Student: What is the starting design, and how does it sit on its target?

Tutor: It is a 72-residue minibinder against a hemerythrin-like domain-containing protein from Actinomycetes. Every structure and every mutation's effect discussed here is inferred by computer, not measured.

Student: Here is the target sequence: MSTSLSSLPSGHQTMLLAHRAMVTDMPRIAAAATRLAEAPDATRGAALSGYIDQVHTLINHHHEGENEYLWPRLRSAGADEASIALLAAEHEELDKFLAEWHRTALELGAGGDVAAELARITMDVHERLVAHAADEETELIGRLAPALDTKIWKGFETHMRKTAPLWTLRFMPAWLLSVARPDELGGVPALPMARLFRGWLERTQRAALGTVD

And here is the starting binder: SRRRRLLKRLAEIIIGYINGKIDWAAFAAAFAAVLADDGDPVLNYDGDDDADDDERDAAQDELMELVEEANQ

Predicted complex (target, then binder):
Amino acid sequence: MSTSLSSLPSGHQTMLLAHRAMVTDMPRIAAAATRLAEAPDATRGAALSGYIDQVHTLINHHHEGENEYLWPRLRSAGADEASIALLAAEHEELDKFLAEWHRTALELGAGGDVAAELARITMDVHERLVAHAADEETELIGRLAPALDTKIWKGFETHMRKTAPLWTLRFMPAWLLSVARPDELGGVPALPMARLFRGWLERTQRAALGTVD
Amino acid sequence: SRRRRLLKRLAEIIIGYINGKIDWAAFAAAFAAVLADDGDPVLNYDGDDDADDDERDAAQDELMELVEEANQ
């Protein structure tokens, strides 16, 4: 991870906070699934399944925006082809794990005896997300940097806003705020909304993940 | 109601931001100004974790419904 988010361009800051939020959630989700394997509870299983469905949608939307908007724009701007190919291939591989993760979560919500399996798959997803986020952050500062300018970042930001499901307006800003340090608030989109919805997110996470560690 | 009018103003600002009509800084300023102008305690968080969570969540649900309706 970068040493200081505040020293990076704004688009990088938001991207890094999004990666941190995704990565931070995986061990919490896996722990909740482990507790359900040890002490089944239909209400908590349904809540965990719904939370995973929301996080899964957010992760997919992030990757889809990169695949549909960011990579093509960088490619047109002359970005390093090997760098884009690496990141796109990582998305394809990760999508397979995310799909299995999502299917297993839906089975849990339907009452299936899959909580232990869900915990294992969640940690597999976590490992791959960590590796992918590191590669993506490295390439955006490295081989992709010469092609990456303010107009591309602003266009990417607009694309993400235009294509996001509306419910994410409550979840995503608060989610990024929850992992931001005090000097990283510049990376949190729509900060007043993030603050407004912070309590709602905390209660949502408590219902799905239990008392946080 | 007064709260409903406040929520409609917030929804309009959110829609402007979503559609790219205002940038992040203009959004932040306009959103904060609407909240400060009315001073509605349900929407202006003051640190009381117990008293108004259900009412706060209901008001936030209404806000998102207004945004959804306006985005149709």
């Amino acid at each position: 991870m970068s040493t200081s988010l505040s020293s990076l361009p704004s688009g990088h800051q938001t991207m890094l906070l999004a990666h941190r939020a995704m990565v931070t959630d995986m061990p919490r989700i896996a722990a909740a699934a482990t507790r359900l394997a040890e002490a089944p509870d239909a209400t908590r299983g349904a809540a965990l399944s719904g939370y995973i469905d929301q996080v899964h949608t957010l992760i997919n939307h992030h990757h889809e925006g990169e695949n549909e908007y960011l990579w093509p724009r960088l490619r047109s701007a002359g970005a390093d082809e090997a760098s884009i190919a690496l990141l796109a291939a990582e998305h394809e591989e990760l999508d397979k794990f995310l799909a299995e993760w999502h299917r297993t979560a839906l089975e849990l919500g339907a009452g299936g005896d899959v909580a232990a399996e869900l915990a294992r798959i969640t940690m597999d997803v976590h490992e791959r997300l960590v590796a992918h986020a590191a590669d993506e952050e490295t390439e955006l500062i490295g081989r992709l940097a010469p092609a990456l300018d303010t107009k591309i970042w602003k266009g990417f930001e607009t694309h993400m806003r235009k294509t996001a499901p509306l419910w994410t307006l409550r979840f995503m800003p608060a989610w990024l705020l929850s992992v931001a340090r005090p000097d990283e608030l510049g990376g949190v989109p729509a900060l007043p909304m993030a603050r407004l919805f912070r309590g709602w997110l905390e209660r949502t996470q408590r219902a799905a993940l239990g008392t946080v560690d | 109601s007064r709260r409903r009018r406040l929520l409609k103003r917030l929804a309009e600002i959110i829609i402007g931001y979503i559609n790219g009509k205002i940038d992040w800084a203009a959004f932040a300023a306009a959103f904060a100004a609407v909240l400060a102008d009315d001073g509605d305690p349900v929407l202006n968080y003051d640190g009381d974790d117990d008293a108004d969570d259900d009412e706060r969540d209901a008001a936030q649900d209404e806000l998102m419904e207004l945004v959804e309706e306006a985005n149709q």

Which parts meet?

Tutor: All three binder helices take part. On helix 1, Ile14, Tyr17 and Ile18 meet the target's Met193, Arg161 and Leu169, respectively. On helix 2, Trp24, Phe27, Ala28 and Phe31 cover a largely nonpolar target stretch between Ala190 and Leu196. Helix 3 pairs Asp53 and Asp57 with the target's Arg203, and Asp61 with its Arg170, then runs on past its Leu166. Each variant is compared with the template, meaning the best design so far.

Student: Does D53V strengthen the binder's hold on the target?

Tutor: No, predicted binding stays roughly where it was. The binder's Asp53 lies against the target's Arg203 and forms a salt bridge with it. Valine keeps the packing without the charge, and the binder's Trp24 picks up the target's Val188. That salt bridge seems dispensable, perhaps because Asp57 pairs with the same arginine. The template is unchanged.

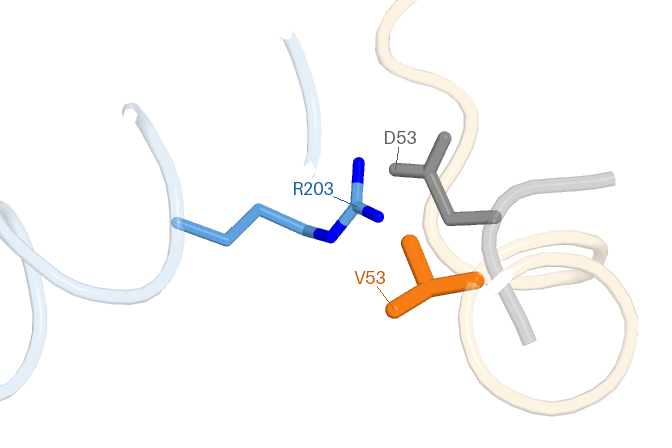
D53V beside the target's Arg203, with the old side chain gray, the new one orange and target residues blue. Throughout, dashed lines are the polar contacts of just the one model drawn; some don't hold up in repeat predictions, and the text doesn't count them.

Student: Y17D: keep or toss, binding-wise?

Tutor: Toss; predicted binding worsens sharply. The binder's Tyr17 rests on the target's Arg161 and shares a hydrogen bond with it that involves backbone. With aspartate, no reliable bound arrangement emerges. An acid near an arginine sounds attractive, but this short side chain probably cannot replace the broad surface of the ring.

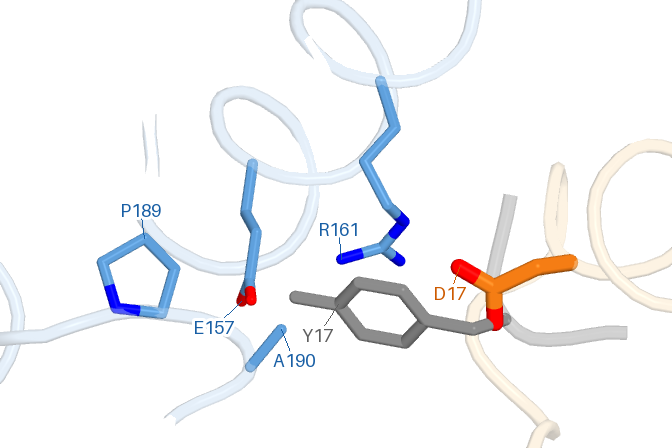
Y17D with the target's Glu157, Arg161, Pro189 and Ala190.

Student: Is the L63K variant expected to keep, gain or lose binding?

Tutor: It is likely to lose a great deal. Leu63, on binder helix 3, only grazes the target's Leu196 and Phe197, yet lysine leaves the complex without a dependable pose. A charge may be costly beside those greasy residues, or the leucine may support the binder's own fold.

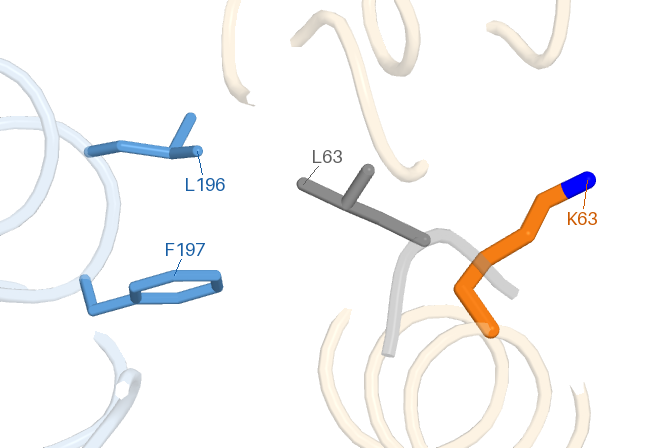
L63K near the target's Leu196 and Phe197.

Student: Describe how L43H binds compared with the template.

Tutor: It is predicted to bind more weakly. Leu43 sits in a binder loop and just brushes the target's Leu196. Histidine makes no consistent contact with the target, while the neighboring Val42 moves against Leu196. So small a change in contacts hardly explains the loss; the leucine may help position the loop.

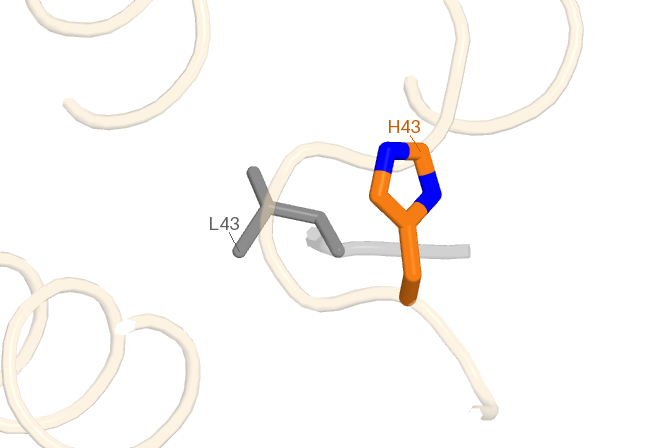
L43H, with the old binder laid onto the new pose and no target residue close enough to draw.

Student: Give me a call on F31N: keep, cut or indifferent?

Tutor: Cut; computed binding worsens. Phe31, on binder helix 2, spans the target's Pro192, Met193 and Leu196. Asparagine reaches only Pro192. Being smaller and polar, it presumably leaves part of this hydrophobic patch uncovered.

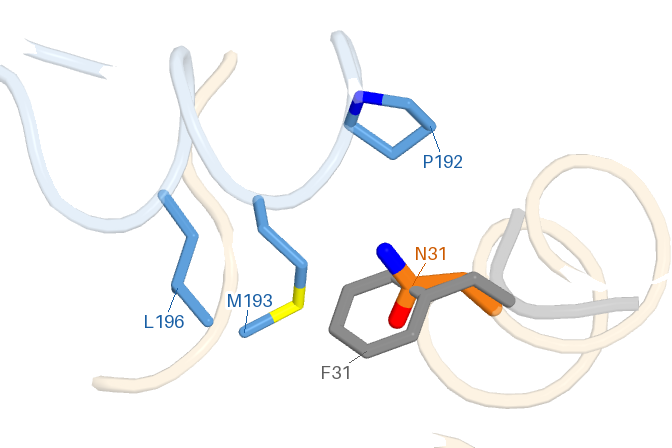
F31N facing the target's Pro192, Met193 and Leu196.

Student: Does M64K tighten the binder's grip?

Tutor: No, predicted binding gets much weaker. Met64, on binder helix 3, lies along the target's Arg170, and the lysine variant cannot be placed with confidence. A plausible reason is that it brings a positive charge next to that arginine and near the target's nonpolar Leu166 and Leu169.

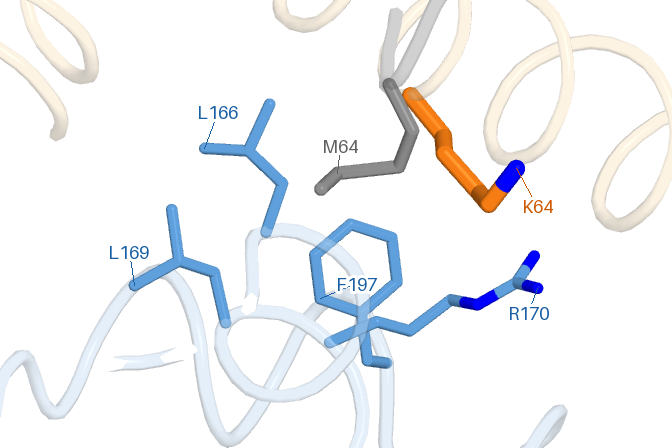
M64K among the target's Leu166, Leu169, Arg170 and Phe197.

Student: Keep or toss I18D?

Tutor: Either; modelled binding is about the same, so the template stays. The binder's Ile18 touches the target's Leu169, and aspartate does too. Elsewhere, the binder's Leu63 settles on the target's Phe197, while its Glu68 comes off the target's Leu166. Position 18 may be exposed enough for a charge to remain in water.

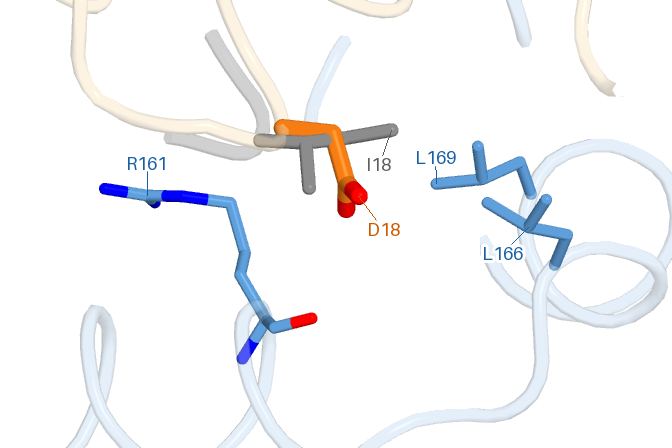
I18D with the target's Arg161, Leu166 and Leu169.

Student: Should I expect L43E to keep, gain or lose binding?

Tutor: It is likely to lose binding. Like histidine, glutamate gives up the binder loop's light touch on the target's Leu196 and finds no lasting partner. Two polar replacements now fare worse, which suggests that leucine's nonpolar character matters, possibly within the binder itself.

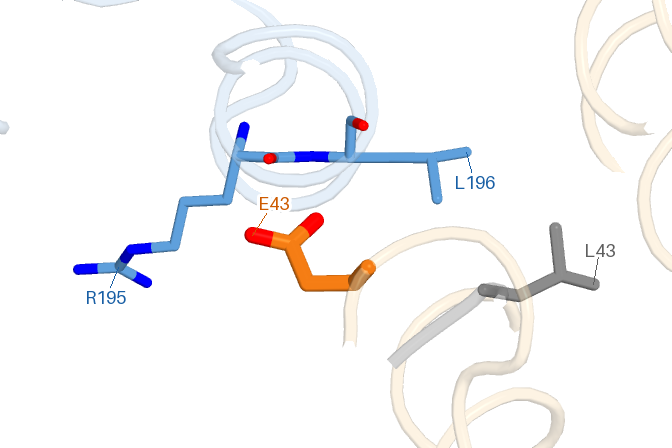
L43E near the target's Arg195 and Leu196, with the old binder laid onto the new pose.

Student: How does F31H compare with the template?

Tutor: It is expected to bind more weakly. Histidine only skims the target's Leu196 and loses phenylalanine's contacts with Pro192 and Met193. The surroundings shift as well. The binder's Phe27 moves from the target's Ala190 to Pro192, its Tyr45 reaches Leu196, and its Tyr17 gains Ala190 but loses the hydrogen bond to Arg161. A smaller, more polar ring seems a poor match for this patch.

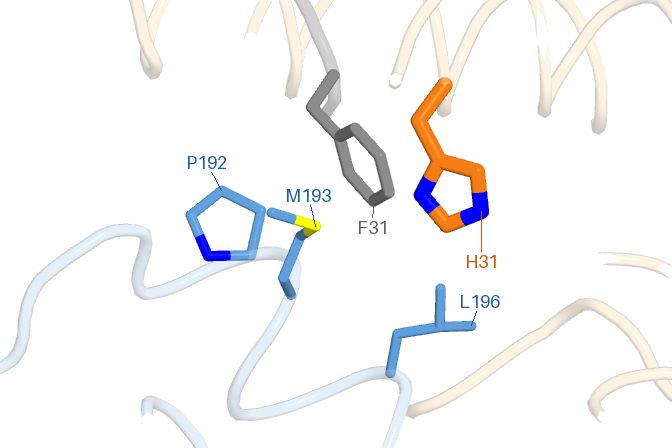
F31H beside the target's Pro192, Met193 and Leu196.

Student: What is your call on F31Y?

Tutor: Cut; predicted binding worsens. Tyrosine adds only a hydroxyl to the binder's Phe31, yet the fit over the target's Pro192, Met193 and Leu196 gives way to an uncertain pose. There are no trustworthy new contacts to inspect, but the hydroxyl may end up crowded or buried without a partner.

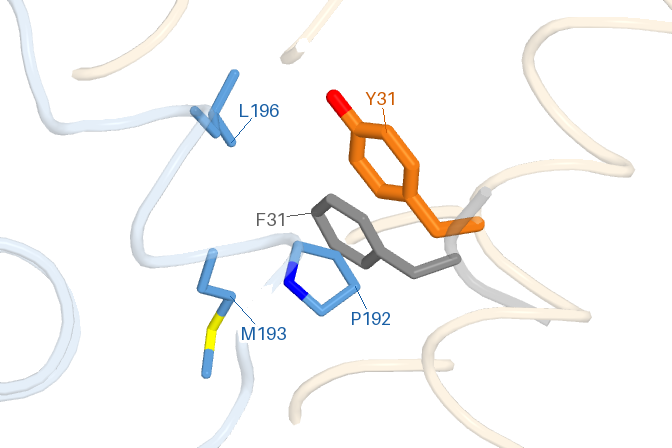
F31Y with the target's Pro192, Met193 and Leu196.

Student: Does D53W strengthen binding?

Tutor: No, it weakens in the prediction. Tryptophan lies against the target's Gly199 and Arg203, without aspartate's salt bridge. The binder's Asp54 now pairs with Arg203, its Arg56 hydrogen-bonds to the backbone of the target's Leu196, and its Asp57 meets the target's Trp200, while its Asn71 leaves the target's Leu166. Valine drops the same charge harmlessly, so bulk that shifts helix 3 is the likelier cause. New contacts do not guarantee a better design.

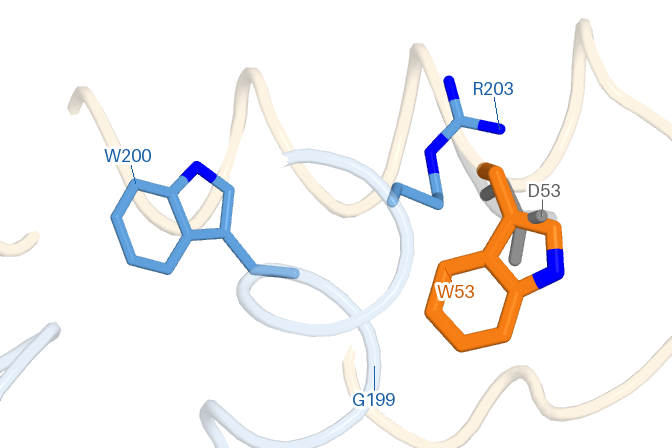
D53W beside the target's Gly199, Trp200 and Arg203.

Student: And F31W: keep or toss?

Tutor: Keep; predicted binding improves, and this becomes the template. Tryptophan retains phenylalanine's contacts with the target's Pro192, Met193 and Leu196. The binder's Tyr17 also gains the target's Ala190, and its Trp24 gains Gly187 and Val188. The broader, mostly nonpolar ring probably covers the patch more fully than the smaller side chains, without tyrosine's projecting hydroxyl.

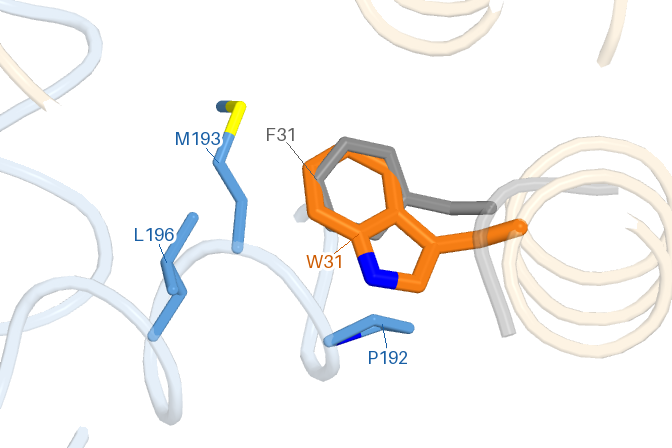
F31W against the target's Pro192, Met193 and Leu196.

Student: On that template, is Q60E expected to keep, gain or lose binding?

Tutor: It is likely to lose binding. Gln60, on binder helix 3, sits against the target's Leu196 and Phe197 and hydrogen-bonds to the Leu196 backbone. Glutamate keeps the packing but trades that bond for a salt bridge with the target's Arg170. Glutamine's amide can donate a hydrogen bond to a backbone carbonyl, which a carboxylate cannot, and the new ion pair apparently does not make up for that.

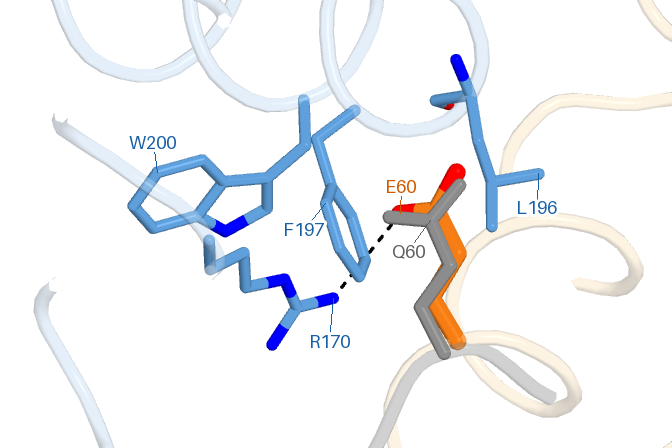
Q60E among the target's Arg170, Leu196, Phe197 and Trp200.

Student: Describe how V67E binds relative to the template.

Tutor: It is predicted to bind far more weakly. The binder's Val67 has only slight contact with the target's Leu166 and Leu169 in this template, but glutamate yields no convincing complex. As at position 63, a charge beside hydrophobic residues may be the problem, though an effect on the binder's fold is also possible.

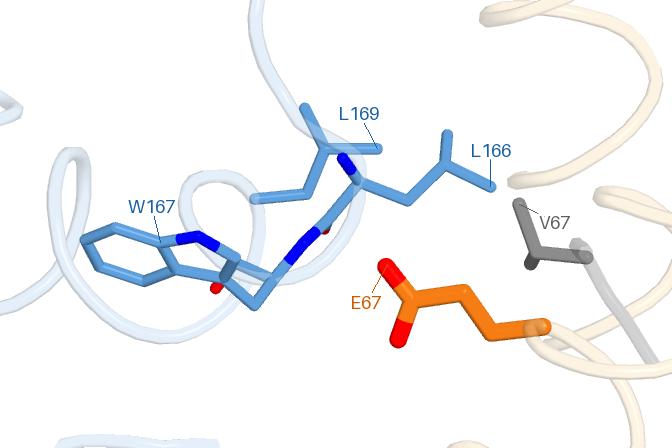
V67E near the target's Leu166, Trp167 and Leu169.

Student: Keep, cut or indifferent on W24Q?

Tutor: Keep; computed binding improves, making this the new template. Trp24, on binder helix 2, lies across the target loop at Gly187, Val188 and Pro189. Glutamine keeps only Pro189 of those, but adds a hydrogen bond to the backbone of the target's Ala190. The loop's exposed backbone seems to suit a slim polar partner better than a bulky ring.

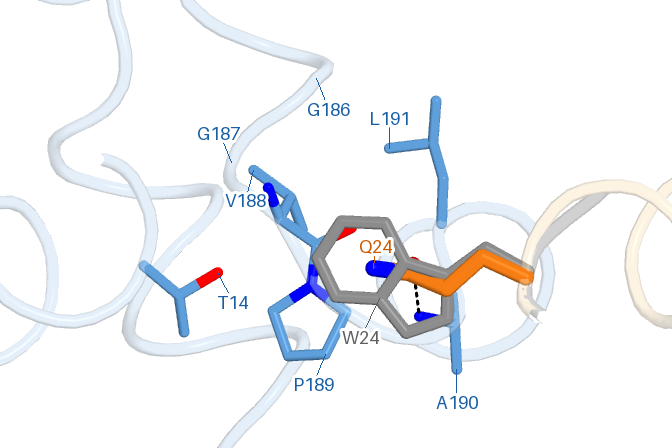
W24Q beside the target loop that includes Gly187, Val188, Pro189 and Ala190.

Student: Which design comes out best overall?

Tutor: The one carrying F31W+W24Q. It is predicted to bind far better than the start, with a confidently modelled interface.

Its sequence is: SRRRRLLKRLAEIIIGYINGKIDQAAFAAAWAAVLADDGDPVLNYDGDDDADDDERDAAQDELMELVEEANQ

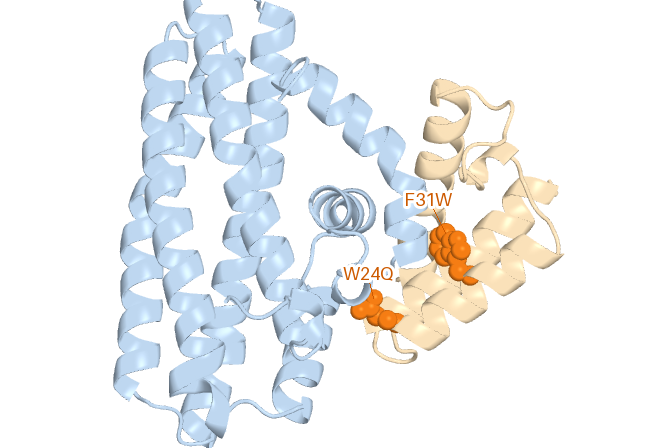
The final complex, with the target pale blue, the binder pale orange and the side chains that differ from the start as orange spheres.

Student: So what does this target want from a binder?

Tutor: The predictions favor a nonpolar center with well-placed hydrogen bonds around it. Binder position 31 does best with tryptophan over the target's Pro192, Met193 and Leu196, with the binder's Ile14, Phe27 and Ala28 covering the same region. They also favor the binder's Tyr17 against the target's Arg161, and glutamines at binder positions 24 and 60, bonding to the target backbone at Ala190 and Leu196.

They favor keeping the binder's Leu43, Leu63, Met64 and Val67 nonpolar, even where contact looks slight. Salt bridges to the target's Arg170 and Arg203 persist in the final model, but binder position 53 tolerates valine, and position 18 accepts aspartate. The changes to avoid are charges at binder positions 63, 64 and 67, an acid at 17 or 60, histidine or glutamate at 43, asparagine, histidine or tyrosine at 31, and tryptophan's bulk at 53.